# Fitting an antibody to the charged helices of PezA

A surface crowded with both acidic and basic side chains poses an awkward problem: covering a charged group costs it water, and a partner that suits one residue may repel its neighbour. The antitoxin PezA, from Eubacteriales, presents this mixture on its helices and loops, and the binder here is an antibody Fv.

Target sequence: MNNRIRELRKSLHLSQTEFAREIGLKQNAISYMEKNGSTVTEQNIKAICARFHVNEDWLRSGSGNMFLEYNRRQEEFFAVFGALSPILQDYLIKTARDLLDAQLKLQSFPGEASQ

Starting heavy and light variable domains: VH: EVQLVESGGGLIQPGGSLRLSCAASGLILIKYYMSWVRQAPGKGLEWVSVIYTRGDTDYADSVKGRFTISRDNSKNTLYLQMNSLRAEDTAVYYCARQGSMLDSWGQGTLVTVSS VL: DIQMTQSPSSLSASVGDRVTITCQASQDIDDSLNWYQQKPGKAPKLLIYDADDLHTGVPSRFSGSGSGTDFTFTISSLQPEDIATYYCQQTFSDPLTFGQGTRLEIK

Co-folded model of the target and the binder:
Amino acid sequence: MNNRIRELRKSLHLSQTEFAREIGLKQNAISYMEKNGSTVTEQNIKAICARFHVNEDWLRSGSGNMFLEYNRRQEEFFAVFGALSPILQDYLIKTARDLLDAQLKLQSFPGEASQ
Amino acid sequence: EVQLVESGGGLIQPGGSLRLSCAASGLILIKYYMSWVRQAPGKGLEWVSVIYTRGDTDYADSVKGRFTISRDNSKNTLYLQMNSLRAEDTAVYYCARQGSMLDSWGQGTLVTVSS
Amino acid sequence: DIQMTQSPSSLSASVGDRVTITCQASQDIDDSLNWYQQKPGKAPKLLIYDADDLHTGVPSRFSGSGSGTDFTFTISSLQPEDIATYYCQQTFSDPLTFGQGTRLEIK
Repeated sequence: MNNRIRELRKSLHLSQTEFAREIGLKQNAISYMEKNGSTVTEQNIKAICARFHVNEDWLRSGSGNMFLEYNRRQEEFFAVFGALSPILQDYLIKTARDLLDAQLKLQSFPGEASQ
Repeated sequence: EVQLVESGGGLIQPGGSLRLSCAASGLILIKYYMSWVRQAPGKGLEWVSVIYTRGDTDYADSVKGRFTISRDNSKNTLYLQMNSLRAEDTAVYYCARQGSMLDSWGQGTLVTVSS
Repeated sequence: DIQMTQSPSSLSASVGDRVTITCQASQDIDDSLNWYQQKPGKAPKLLIYDADDLHTGVPSRFSGSGSGTDFTFTISSLQPEDIATYYCQQTFSDPLTFGQGTRLEIK
């Protein structure tokens, strides 16, 4: 697991300081986790996987792909949404819901497939 | 193709203020850490500031409290507000994408602080 | 802050020579070190990242090695277009500090 945390961080092109910031830790915690044989807490595993959209099975055992699969539009949306203030996030959700309602009322509109 | 174009440099007296701009095309600024790096004439490179994807920031000690990094996501533009300028702030200022590497650099804008 | 000490400060060599530049970190930075080339009036250009990984489109005559505190940059056969200033940079932790630079000239 320790080497895969390092591999993940390198694939994201993040310094240890930057990687730590993304999950609410300090640089020395990432340095420790990347050290071969160090213990990584369940909380930190979950934080890494949630923040960077990592496949937990890959992180724990190397099984499957490193990242959970997202299409290009979903990645852009998540980046934009995460950068908005909470008030603007709420507004965006409302607007998206109104658009979905309008699409359903048109009946002939090609529906968005499951994400 | 990624393109970063800096502007807003010029001649200013000590104690003055300038705002630098970095217009980006071919990348979406909110997906990446963005930084300013400066180079005094005939001198080496100095990291100045970074803005992270969540909007938090960090600064070199030499500029902390005087400079403010920010971005306008709708214009895909990075800014550096420089206040209380000193002669030692004279440099070419580059914007760049930050990470475990600085692989996208603008061409720089010159700031000269002299009386 | 992590200090980066680069040597030599300047270097003169002939076309076809092997050129070696060193960089020393004030603490262990694992392999988190990059090498940049800067030509006069131009922005720096990334050559090597993570101590020994060649950036896309960079000629194979450029190489890097090392880990921990001691790092080496090598040009296996110097070409006329390699005249530049070369910088190392640590990317282990903010602030991302640079070496002082090495000016390379052709004899």

All structures and binding effects below are model predictions, with no experiment behind them. Numbering runs sequentially along each chain. Residues labelled heavy or light belong to the antibody, and each candidate is compared with the parent, the best design so far.

## The light and heavy loops

The first candidate combines light Phe92Tyr and light Ser93Thr in CDR-L3. The starting antibody cannot be placed reliably on the target, so neither original residue has known contacts. Against PezA, the pair makes for an essentially unchanged predicted binder. The placement stays uncertain, and both substitutions are dropped.

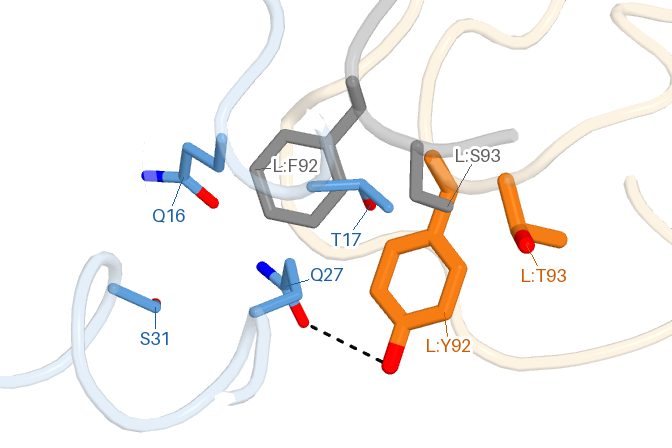
Light Phe92Tyr and Ser93Thr near target Gln16, Thr17, Gln27 and Ser31, with old side chains gray, new ones orange and target residues blue. Here and below, any dashes link polar atoms that lie close in one sampled model; a bond that most other predictions lack is treated as absent in the text.

Heavy Arg54Ser in CDR-H2 and light Asp50Gly in CDR-L2 each remove a charge, again from residues without assignable partners. Introduced together, they impair predicted binding. There is still no dependable complex to explain why, and the parent stays.

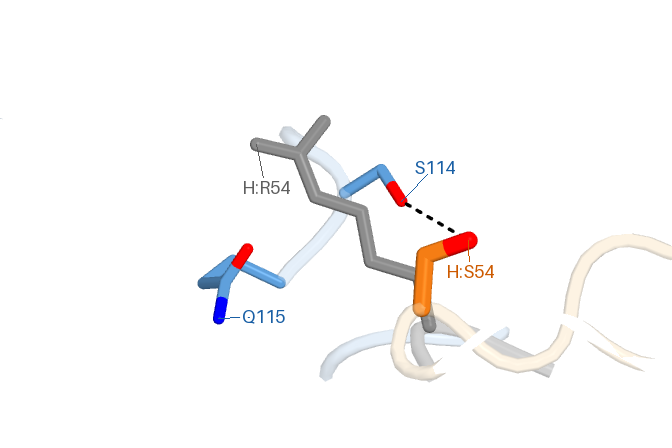
Heavy Arg54Ser with target Ser114 and Gln115.

Heavy Ile30Phe puts an aromatic ring in CDR-H1, where the isoleucine's contacts are likewise unknown. When it is introduced, modelled binding holds roughly steady. The docking remains unresolved, and the ring is not kept.

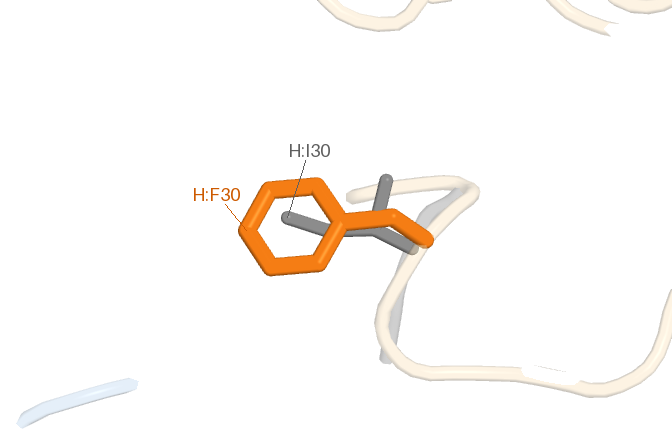
Heavy Ile30Phe, with no target residue close enough to draw.

Heavy Ile30Val shortens that same side chain, while light Asp30Glu lengthens an acid in CDR-L1, also without established contacts. The pair is predicted to be beneficial and gives a new parent. A defined complex now appears: light Glu30 forms a salt bridge with target Arg6 and hydrogen bonds to target Gln16 and Ser31, despite lying near the like charge of target Glu34. Heavy Val30 only grazes target Ala79. Glutamate's extra reach is a plausible cause, although the substitutions are not tested separately.

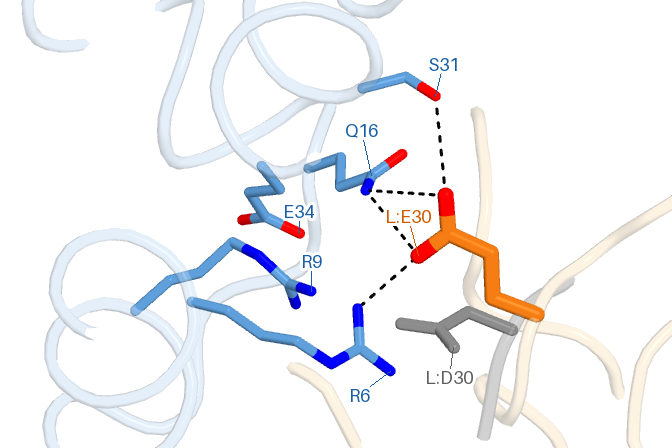
Light Asp30Glu among target Arg6, Arg9, Gln16, Ser31 and Glu34.

## Around target Glu22 and Arg6

Heavy Tyr33Asp comes with light Glu30Gln. The tyrosine rests against target Leu14 and Glu18 and hydrogen bonds to target Glu22, while the glutamate holds the Arg6, Gln16 and Ser31 contacts just described. As a result of the pair, much predicted affinity is lost, along with any reliable placement. Putting an acid beside two target acids and neutralizing Arg6's partner could each be responsible.

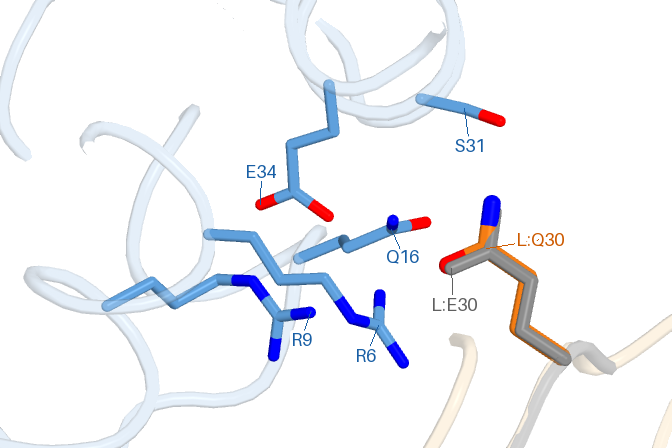
Light Glu30Gln with target Arg6, Arg9, Gln16, Ser31 and Glu34.

The next candidate replaces the same tyrosine through heavy Tyr33Lys and adds heavy Gly99His in CDR-H3, where glycine just brushes target His13 and Glu18. From what the model says, this likely diminishes binding. The complex again becomes uncertain. Lysine complements the nearby acids on paper but may be a poor substitute for a flat ring, and histidine may crowd the loop. The parent is retained.

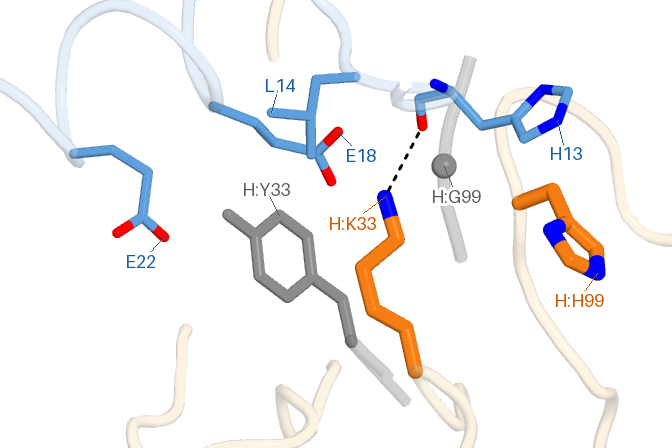
Heavy Tyr33Lys and Gly99His near target His13, Leu14, Glu18 and Glu22.

## Light CDR-L3 and CDR-L2

Light Phe92Ile replaces a ring lying against target Gln16 and Gln27. It makes for a much better predicted binder and is carried forward. Isoleucine keeps the Gln27 contact, and its backbone hydrogen bonds to target Thr17. The smaller side chain probably lets the loop settle closer, something the earlier tyrosine would not be expected to allow.

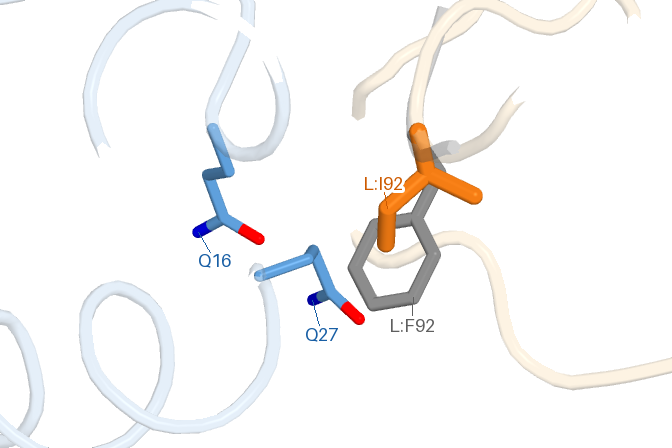
Light Phe92Ile beside target Gln16 and Gln27.

Light Asp53Lys reverses the charge of a residue with no consistent target contact. Introduced into the parent, it improves predicted binding and is kept. The contacts do not explain this, since the lysine's only new feature is proximity to target Lys10, a like charge.

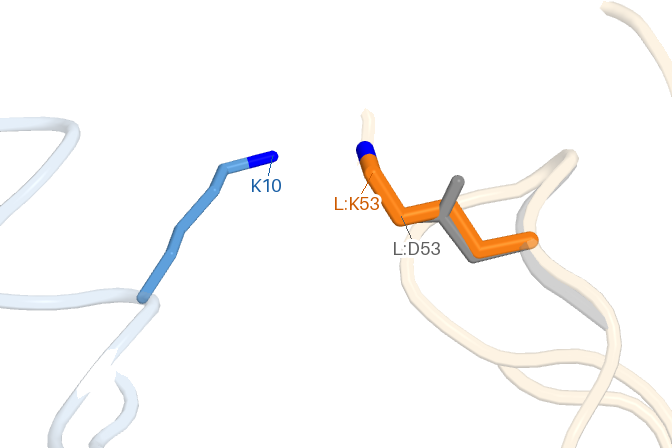
Light Asp53Lys near target Lys10.

## Heavy CDR-H1 and CDR-H2, with light CDR-L3

Heavy Ile28Phe enlarges a residue that lightly touches target Ala79, Val80 and Ala83. With it, modelled binding stays about level. The ring finds no lasting partner, suggesting that those glancing contacts matter little, and isoleucine stays.

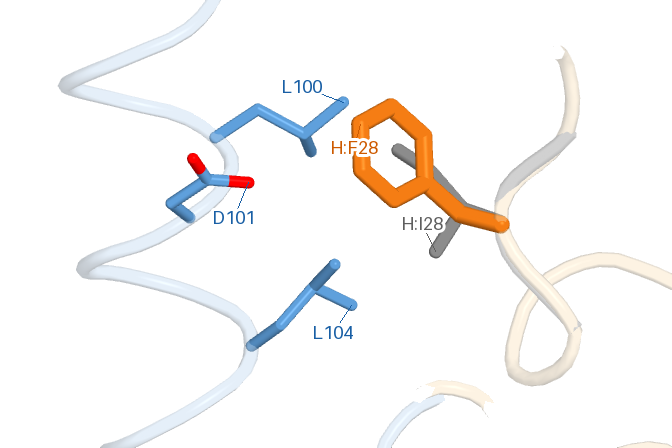
Heavy Ile28Phe with target Leu100, Asp101 and Leu104.

Heavy Asp56Trp is paired with light Thr91His. The aspartate forms a salt bridge with target Arg21, and the threonine barely reaches target Ser15. Applied together, they are predicted to help binding, and both join the parent. Tryptophan lies against target Arg21 and Glu22, and histidine packs against Ser15. Meanwhile, heavy Asp58 takes up a salt bridge with Arg21, and heavy Tyr52 gains contact with target Glu18. The likely advantage is more covered surface with the arginine still paired, though neither substitution can claim it alone.

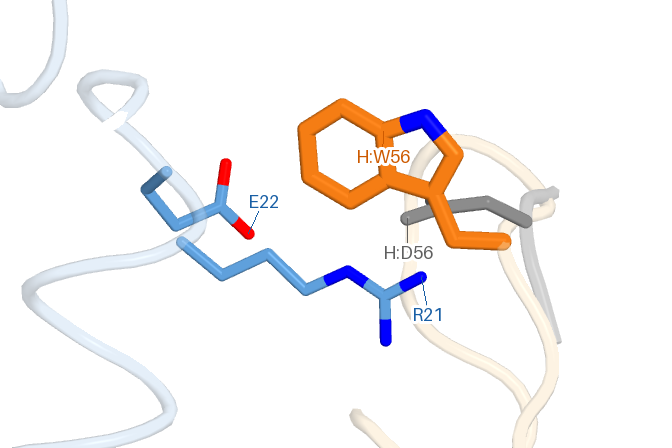
Heavy Asp56Trp beside target Arg21 and Glu22.

Heavy Tyr33Arg is tested by itself. In this parent, the tyrosine packs against target Leu14, Glu18 and Glu22 and still hydrogen bonds to Glu22. Predicted affinity falls sharply, and the model can no longer settle on a complex. Even beside two glutamates, a positive charge apparently cannot replace the ring's fit, so tyrosine remains.

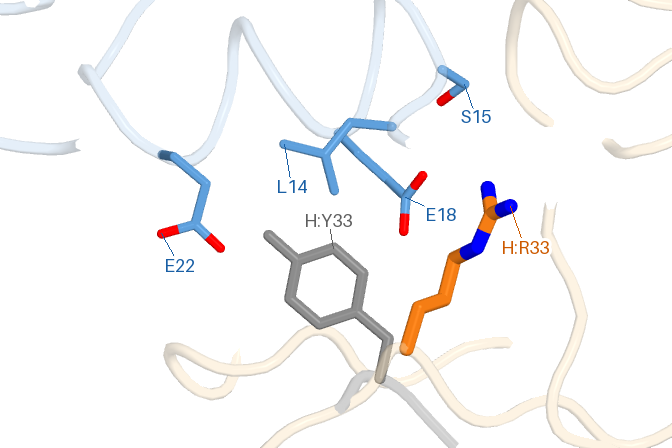
Heavy Tyr33Arg among target Leu14, Ser15, Glu18 and Glu22.

## The heavy chain from target His13 to Glu22

Heavy Ile28Leu accompanies heavy Ser100Leu. The isoleucine now has no regular partner. The serine sits against target His13 and Leu14 and hydrogen bonds to the His13 backbone through both its own backbone and its side chain. The model indicates that this pair likely weakens binding, and it is set aside. Heavy Leu28 reaches target Val80, while heavy Leu100 keeps the packing and backbone bond but cannot supply the hydroxyl's bond. That loss is a reasonable, unisolated explanation.

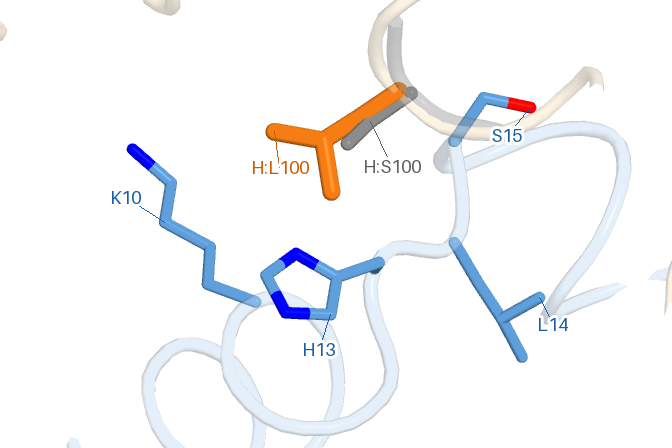
Heavy Ser100Leu near target Lys10, His13, Leu14 and Ser15.

Heavy Lys31Ser changes a residue without stable contacts, and its companion, heavy Tyr33Phe, removes the hydroxyl that bonds to target Glu22. They make for a worse predicted binder and are not adopted. Phenylalanine still covers target Leu14, Glu18 and Glu22, but the hydrogen bond is gone. Heavy Trp56 also loses its Glu22 contact, while heavy Asn76 picks up target Arg97. The ring seems sufficient to preserve docking, with the hydroxyl probably adding strength, although Lys31Ser may contribute to the decline.

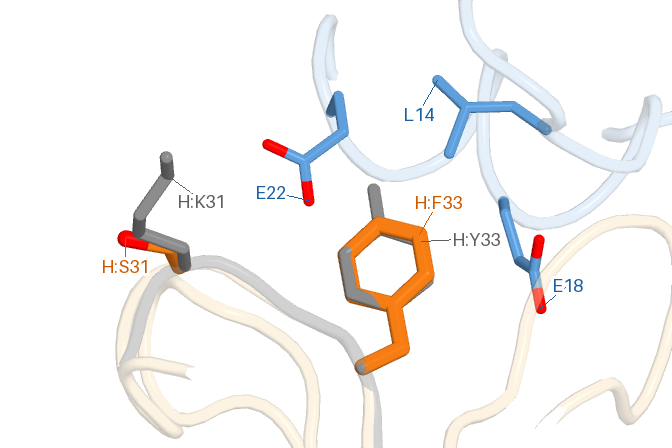
Heavy Tyr33Phe and Lys31Ser, with target Leu14, Glu18 and Glu22.

Heavy Arg54Gly is combined with heavy Gly99Asn. The arginine forms a salt bridge with target Glu22 and hydrogen bonds to its backbone, close to the like charge of target Arg51. The glycine skims target His13, Ser15 and Glu18. Together, the substitutions reduce predicted binding, so the parent stands. The antibody shifts: heavy Gly54 has no steady contact, heavy Asn99 meets His13, and heavy Trp56 leaves Glu22. New hydrogen bonds from heavy Thr53 to Glu22 and from the heavy Ser100 backbone to Glu18 apparently fail to compensate, perhaps because the salt bridge is worth more.

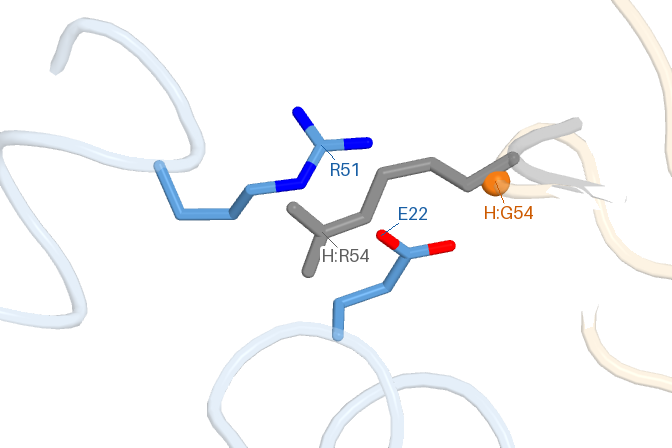
Heavy Arg54Gly with target Glu22 and Arg51.

Heavy Tyr33Glu replaces the ring over target Leu14, Glu18 and Glu22, while heavy Thr53Tyr enlarges a residue at the fringe of target Glu22 and Arg51. When both are introduced, predicted binding declines steeply, and neither is kept. No trustworthy complex remains. Lost ring packing and repulsion between acids would fit the other position 33 results, though the bulk at 53 could also interfere.

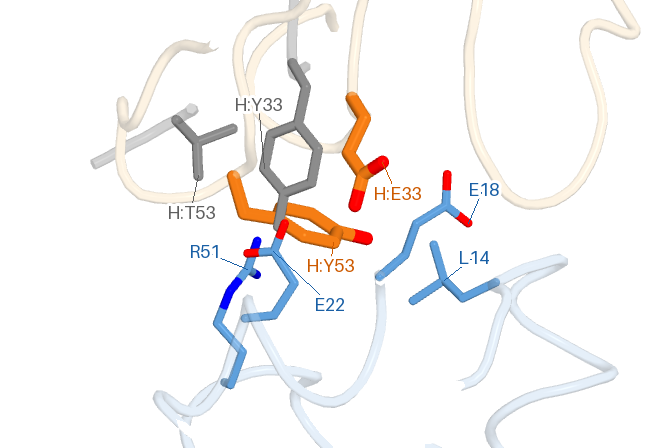
Heavy Tyr33Glu and Thr53Tyr near target Leu14, Glu18, Glu22 and Arg51.

## What PezA wants from a binder

The best design carries heavy Ile30Val and Asp56Trp with light Asp30Glu, Asp53Lys, Thr91His and Phe92Ile. It is predicted to bind far better than the start, through a confidently modelled interface.

Final sequences: VH: EVQLVESGGGLIQPGGSLRLSCAASGLILVKYYMSWVRQAPGKGLEWVSVIYTRGWTDYADSVKGRFTISRDNSKNTLYLQMNSLRAEDTAVYYCARQGSMLDSWGQGTLVTVSS VL: DIQMTQSPSSLSASVGDRVTITCQASQDIEDSLNWYQQKPGKAPKLLIYDADKLHTGVPSRFSGSGSGTDFTFTISSLQPEDIATYYCQQHISDPLTFGQGTRLEIK

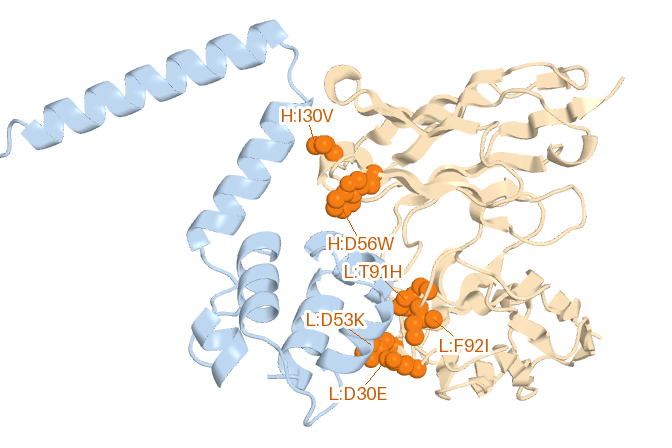
The final complex, with the target pale blue, the binder pale orange and side chains that differ from the start as orange spheres.

The predictions favor aromatic cover combined with well-placed polar groups along the target's Glu18, Arg21 and Glu22 helix. Heavy 33 wants tyrosine, supported by heavy Tyr52 and Trp56. Heavy Arg54 pairs with Glu22, heavy Asp58 pairs with Arg21, and heavy Gln98 hydrogen bonds to Glu18. At target His13, the small hydroxyl-bearing heavy Ser100 is preferred, with heavy Met101 packing alongside.

On the light chain, the models favor acids facing the target's basic residues: Glu30 and Asp31 for Arg6, and Asp31 and Asp50 for Lys10. Light His91 suits target Ser15, and a compact isoleucine at light 92 fits beside target Gln16, Thr17 and Gln27. Light Lys53 is favored without an evident contact to explain it.

Above all, the predictions argue against either charge at heavy 33. On weaker evidence from paired substitutions, they also discourage removing heavy Arg54, neutralizing light 30 or 50, and enlarging heavy 99 or 100. Extra aromatic bulk at heavy 28 or 30 brings no predicted benefit.